The binder covers a surface of an Arm DNA-binding domain-containing protein from Bacteroidota where a set of strands lies beside a helix. The strands present both hydrophobic and polar side chains, and the helix adds a largely hydrophobic flank.

Target sequence: MKSNFHLLFYIRKQKNYKGSTMPIYMRITVNGKRADMSAGRDCDPTKWNSHSGRGIGTKEEIKALNNYLDSLQTKLQNAHYRA

Starting binder sequence: DLLKILIKIFFEAFGLDDEKEKEERANDLIKAFKKAKKNKLSPKEALKLVLKESPGLKKLFKLIFKKAAERGTSPDDLFSTFKFFYELFKEYNQ

Predicted complex (target, then binder):
């Protein structure tokens, strides 16, 4: 494996959180350099699995979210591989 | 390719949804990075170059700064992301 690419999706919880959706961030590591930025979607923290970096459940909203996150990871991984 | 995709996602997160505008502003940023790398500029100097030489990016960065303040994102976090883009550009264009 020639290059170092890592992608993690996560939610930052705030102490004053009032039970709504929060922004999903992505942590990108490329060749030892790291940045955190918004992934462009939100999720209810109670419906988020921090170990998998995906939403929990079978509701259509969660499925659509997970499909989006899968698609984004694939797109970024493919772009890195071609670089 | 990877860098341009990441730049567009960053712009989208702060409300730039028009695909043509995202493409143009990303290309502007990459052009500025080429000049900054050629002149061996630091990340801070590269940011100053961007703001000086691209009215379109200057306008966009002002909007991003305003929207980031509304969300509680610090100027330091925005700069760290800018620095990451510049360093990635330099790595891919050695």
């Amino acid at each position: 494996m020639k290059s170092n690419f890592h992608l993690l999706f996560y939610i930052r919880k705030q102490k004053n959180y009032k039970g709504s959706t929060m922004p999903i961030y992505m942590r990108i590591t490329v060749n030892g350099k790291r940045a955190d930025m918004s992934a462009g979607r939100d999720c209810d923290p109670t419906k988020w699995n921090s170990h998998s970096g995906r939403g929990i459940g079978t509701k259509e909203e969660i499925k659509a979210l997970n499909n989006y996150l899968d698609s984004l990871q694939t797109k970024l991984q493919n772009a890195h591989y071609r670089a | 390719d990877l860098l341009k995709i990441l730049i567009k996602i960053f712009f989208e997160a702060f409300g730039l949804d028009d695909e043509k505008e995202k493409e143009e502003r990303a290309n502007d940023l990459i052009k500025a990075f080429k000049k900054a790398k050629k002149n061996k500029l630091s990340p801070k100097e590269a940011l100053k170059l961007v703001l000086k030489e691209s009215p379109g990016l200057k306008k966009l960065f002002k909007l991003i700064f305003k929207k980031a303040a509304e969300r509680g994102t610090s100027p330091d976090d925005l700069f760290s992301t800018f620095k990451f883009f510049y360093e990635l550009f330099k790595e891919y264009n050695q």

Every structure and binding outcome described here comes from computation, not experiment. In the starting model, L2, I5, L6 and I9 of the binder's first helix lie against the target helix (L72, K75, L76, A79, H80) and strand residues M26 and I28. The binder's fifth helix follows the target strands from V30 to M37 and reaches H80. Each mutant is compared with the parent sequence, meaning the best design up to that point.

The F84L/Y92I mutant is predicted to bind far more loosely than the parent sequence. Binder F84 originally rests on target K33, R34 and A35, while Y92 hydrogen-bonds to target H80 and touches A83. The swaps remove both rings and the hydroxyl, and the mutant cannot be placed reliably on the target.

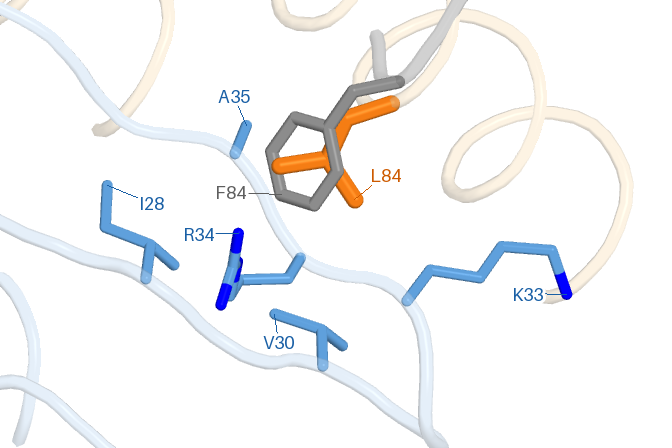
F84L beside target K33, R34 and A35, with the old side chain gray, the new one orange and target residues blue. Only one of the repeated predictions is pictured each time, with dashes for its possible hydrogen bonds; the text goes by what most predictions agree on, which may be fewer bonds.

Taken as a pair, A13L and F85Y are expected to weaken binding. In the parent sequence, A13 grazes target S38 and F85 lies against target M37. Both swaps add bulk, and tyrosine may bring a hydroxyl into a nonpolar contact, but the mutant's placement is too uncertain to tell.

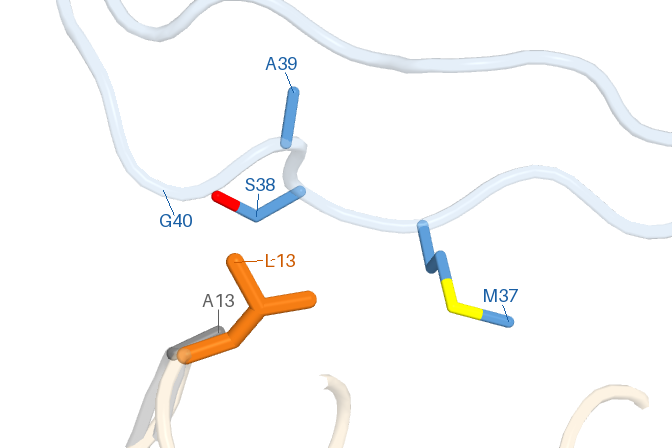
A13L overlaid on the parent pose, near target S38 and A39.

Against the parent sequence, L6K/A13L loses heavily on predicted affinity. Binder L6 sits on target I28 and L76, a hydrophobic spot where a lysine charge would probably be costly. No dependable binding mode emerges, and the enlargement at position 13 may also contribute.

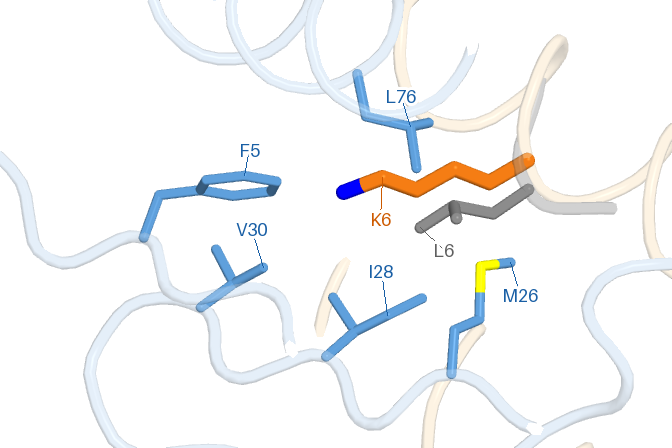
L6K overlaid on the parent pose, near target I28 and L76.

In this binder, I9Q with F84I sharply reduces modelled binding. Glutamine puts a polar amide where I9 meets target M26 and L72, and isoleucine replaces the flat ring over target K33 to A35. Either could explain why the model finds no settled arrangement.

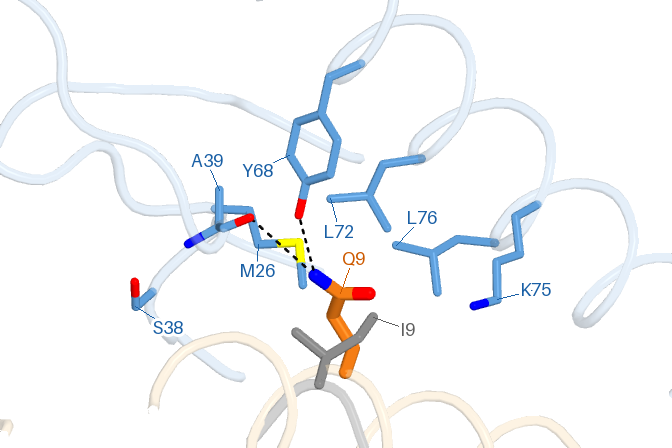
I9Q with target M26, L72 and L76.

Carrying T81S and F85I, the design is predicted to be a weaker binder. S81 gains a hydrogen bond to the backbone of target D36, which threonine only brushes, but I85 hardly reaches target M37. Binder I5 also loses target K75, and F84 and E87 lose target K33. The new bond apparently cannot offset the thinner packing.

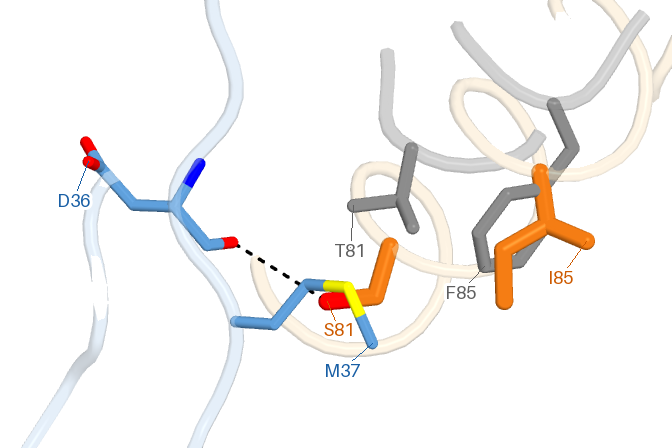
T81S and F85I with target D36 and M37.

With T81L and F84Q, the binder is expected to grip the target much less well. Leucine adds bulk at the slight contact with target D36 and M37, while glutamine replaces the ring on the neighboring stretch of strand. The pose is unresolved, so crowding and lost hydrophobic contact remain only possibilities.

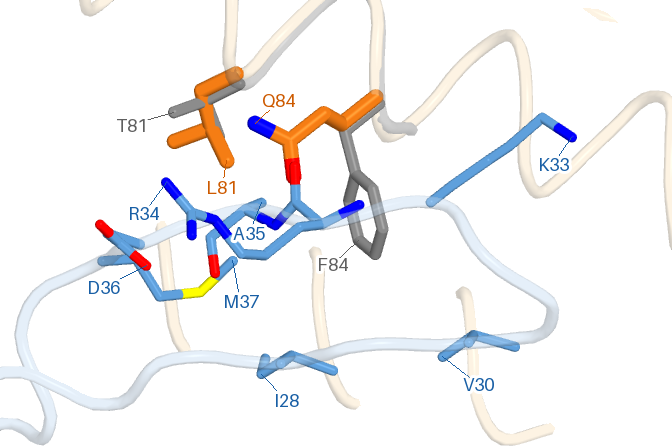
F84Q and T81L overlaid on the parent pose, along target K33 to M37.

F84L combined with E91Y comes out looser than the parent sequence in the prediction. L84 keeps target A35 and finds I28 but leaves K33 and R34. Y91 still touches target N31, yet lacks glutamate's hydrogen bond to it and the salt bridge to K33. Binder T73 and T81 gain hydrogen bonds to target Y25 and the D36 backbone, which seem not to make up the loss.

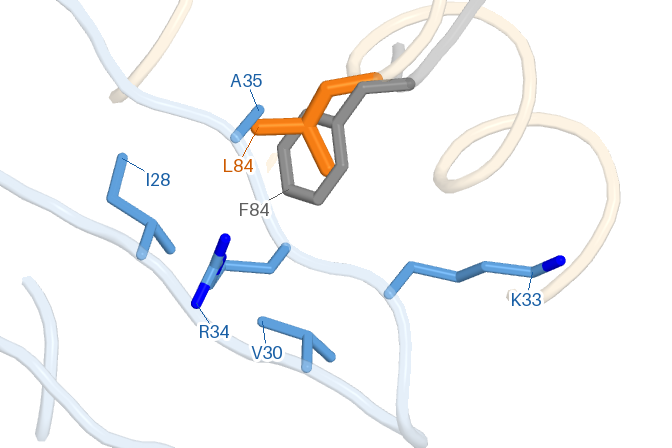
F84L with target I28, K33, R34 and A35.

The F85Y/E87M mutant is expected to bind less tightly than the parent sequence. Tyrosine again alters the ring facing target M37, and methionine removes a negative charge beside target K33. Both are plausible liabilities, though no trustworthy model of the complex is available to separate them.

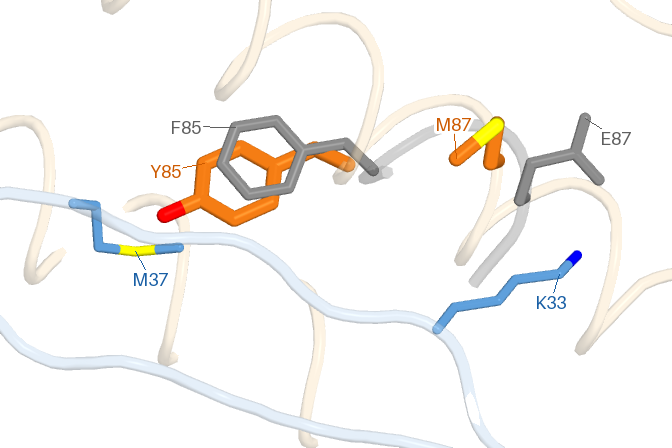
F85Y and E87M with target K33 and M37.

Compared with the parent sequence, L6N/F84M falls far behind in computed affinity. Asparagine is short and polar, probably a poor match for target I28 and L76, and methionine replaces the ring at 84 with a flexible chain. The new contacts cannot be established.

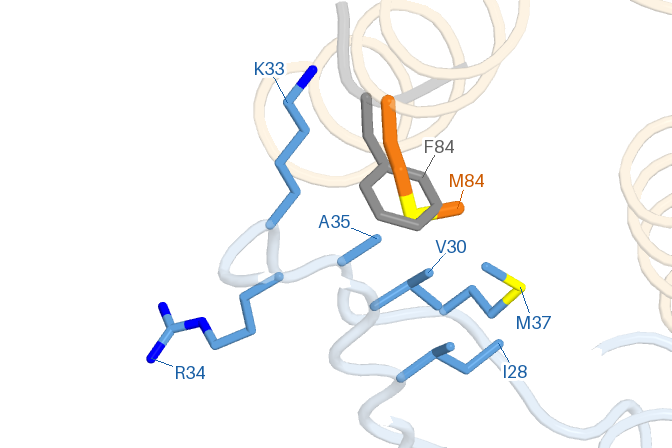
F84M with target K33, R34 and A35.

Together, F85A and E87D reduce predicted binding. Both shorten a side chain: A85 no longer holds target M37, and D87 only skims target K33. Binder I5 also slips off target L76. Because aspartate keeps the charge, the loss looks like a matter of reach.

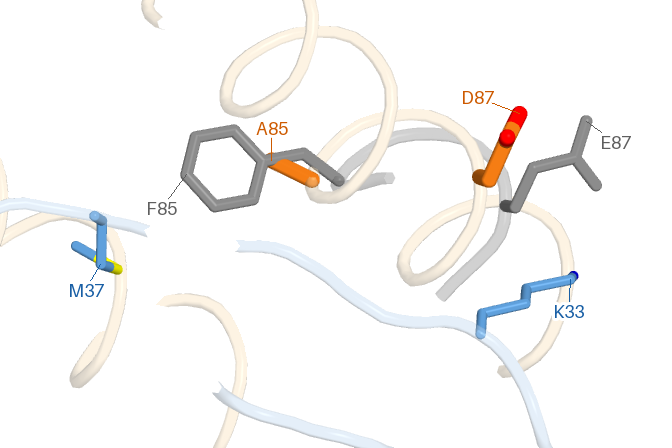
E87D and F85A with target K33 and M37.

Carrying L6M and F85M, the binder is modelled as weaker than the parent sequence. M6 retains target I28 but gives up L76, and M85 makes no lasting contact. Binder E87, L88 and E91 also lose their packing against target K33, V30 and N31, respectively. Shape appears to matter here as well as hydrophobicity.

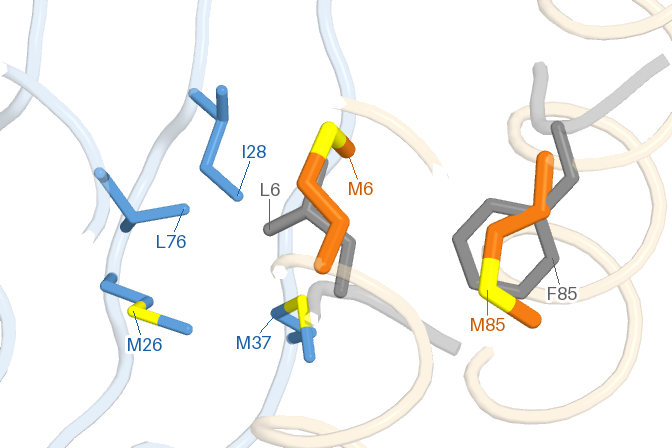
L6M and F85M with target I28, L76 and M37.

With A13S and F84H, the predicted grip on the target loosens. Serine adds a hydroxyl near target S38, and histidine offers target K33 to A35 a smaller, more polar ring. The added polarity may be unwelcome, but the mutant has no convincing pose to show it.

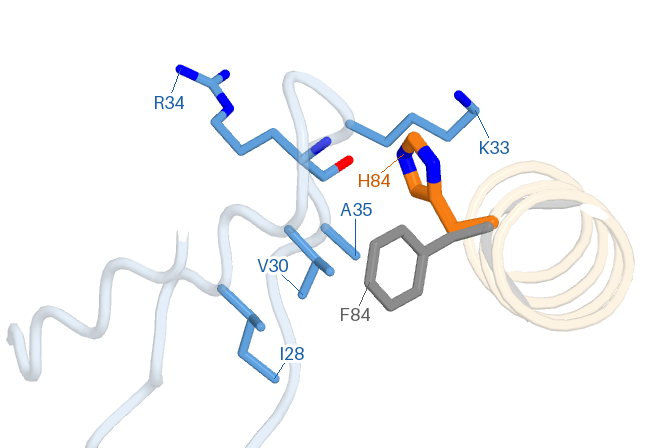
F84H overlaid on the parent pose, near target K33, R34 and A35.

L6V paired with F84M is predicted to be far looser than the parent sequence. Valine stays hydrophobic but may be too short to span target I28 and L76. Since the ring at 84 is also gone and the placement is unreliable, neither swap can be singled out.

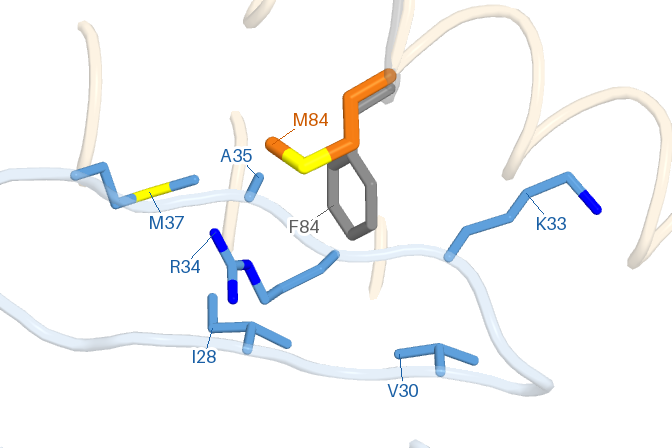
F84M overlaid on the parent pose, near target K33, R34 and A35.

The L2Y/T81Y mutant is expected to bind much less tightly. Binder L2 fits against target L76, A79 and H80, while T81 lies close to target D36 and M37. Two large rings may overcrowd these sites, although the model yields no firm arrangement to inspect.

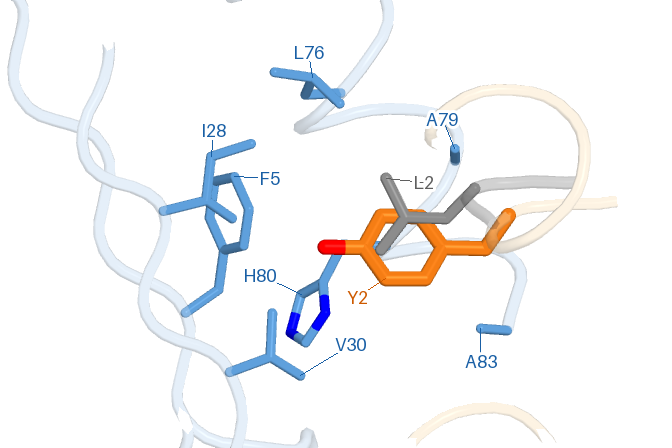
L2Y with target L76, A79 and H80.

Against the parent sequence, R71M/D77E wins on predicted affinity. Neither original residue holds the target consistently. E77, one carbon longer than aspartate, now forms a salt bridge with target R12, while M71 just brushes target Q14. The bridge is the likelier cause, though the swaps are not tested apart. Both are carried forward in the new parent sequence.

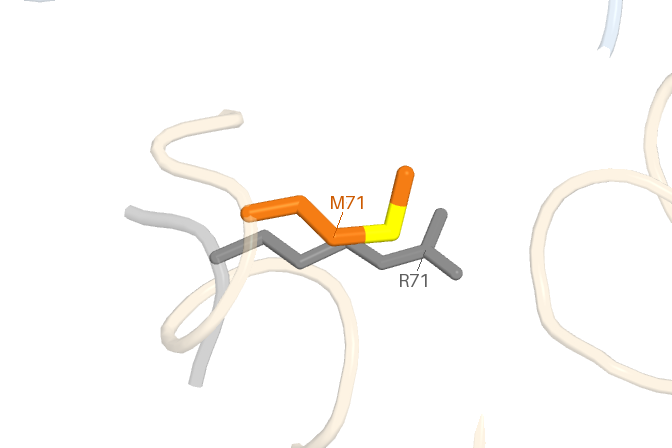
R71M, with no target residue near enough to be drawn.

On this background, G72F with F84R greatly reduces modelled binding. Binder loop position 72 stays clear of the target with either residue. R84 abandons target K33 to A35 for a hydrogen bond to the D36 backbone, and the binder adopts a different pose. A positive charge probably fits poorly beside target K33 and R34.

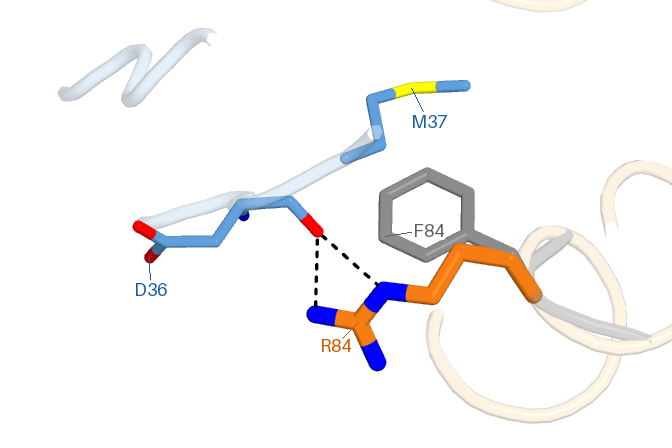
F84R near target D36 and M37, with the old binder overlaid on the new pose.

Carrying I5A and I9V, the design is predicted to be a stronger binder. A5 keeps only light contact with target K75 and L76, but V9 adds target L72 and L76 to the M26 contact that I9 makes in this parent. Binder F10 and A13 now rest on target M37 and A39, and E12 forms a salt bridge with target K75. Smaller side chains may let the helix settle closer, outweighing the lost packing of binder L2, E87 and E91 on target L76, K33 and N31. Both swaps join the parent sequence.

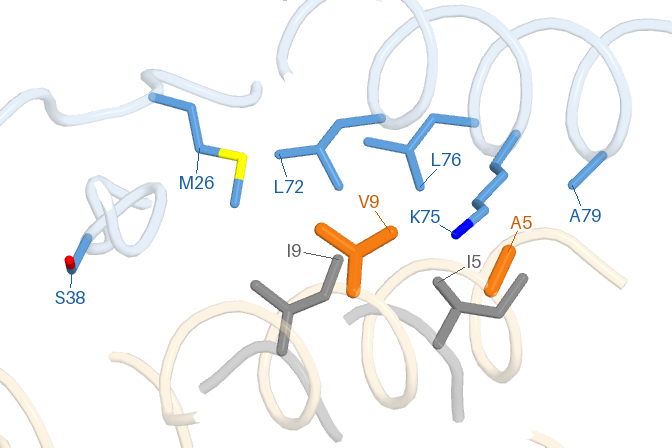
I9V and I5A with target M26, L72, K75 and L76.

With E77W and L88F, the binder is expected to hold the target far less well. W77 spreads over target Y25 and D36 to S38 and hydrogen-bonds to the D36 backbone, but the R12 salt bridge disappears, as does binder T73's hydrogen bond to Y25. F88 meets target V30 just as leucine does. The added surface seems a poor exchange for the polar links, though bulk at 88 may also cost.

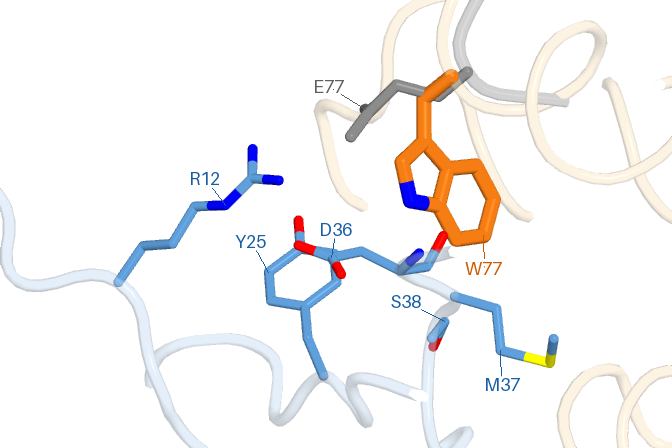
E77W with target R12, Y25, D36, M37 and S38.

The L6I/A13I mutant is predicted to be tighter than the parent sequence. I6 preserves the contacts with target I28 and L76, and I13 extends from target A39 to L72. Binder V9 releases target M26 and L72, and E77 takes over the Y25 hydrogen bond from T73. I13 may use room left by the shorter V9, which the earlier A13L mutants lack. Both swaps are retained.

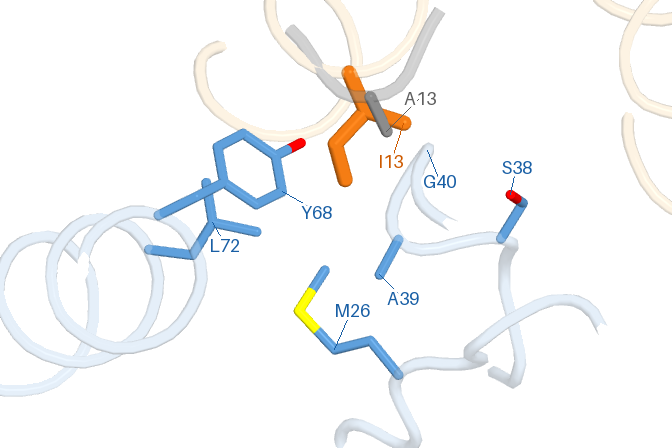
A13I with target S38, A39, Y68 and L72.

The best design overall thus carries I5A, L6I, I9V, A13I, R71M and D77E. Its interface is modelled with confidence, and its predicted binding is far better than that of the start.

Final binder sequence: DLLKAIIKVFFEIFGLDDEKEKEERANDLIKAFKKAKKNKLSPKEALKLVLKESPGLKKLFKLIFKKAAEMGTSPDELFSTFKFFYELFKEYNQ

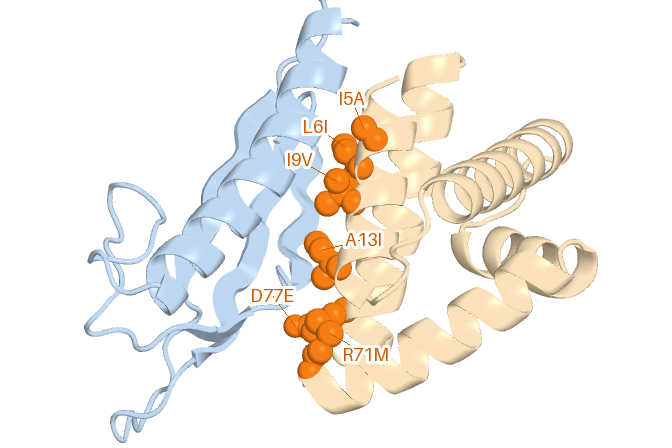
The final complex, with the target pale blue, the binder pale orange and the changed side chains as orange spheres.

On this target, the predictions favor a closely fitted hydrophobic first helix. Binder L2 covers target F5, V30 and H80, leucine or isoleucine at 6 spans I28 and L76, F10 meets M37, and I13 reaches A39 and L72. Small residues at 5 and 9 are favored as a pair. The fifth helix does best with phenylalanine at 84 over target K33 to A35, phenylalanine retained at 85, and L88 on target V30. Glutamates at binder positions 12, 77 and 91 pair with target K75, R12 and K33, with E87 also against K33.

The predictions disfavor polar residues at 6 and 9, bulky ones at 81, removal of those salt bridges, and every tested replacement of F84 or F85. Because all swaps come in pairs, these preferences are inferred from recurring patterns and not from isolated effects.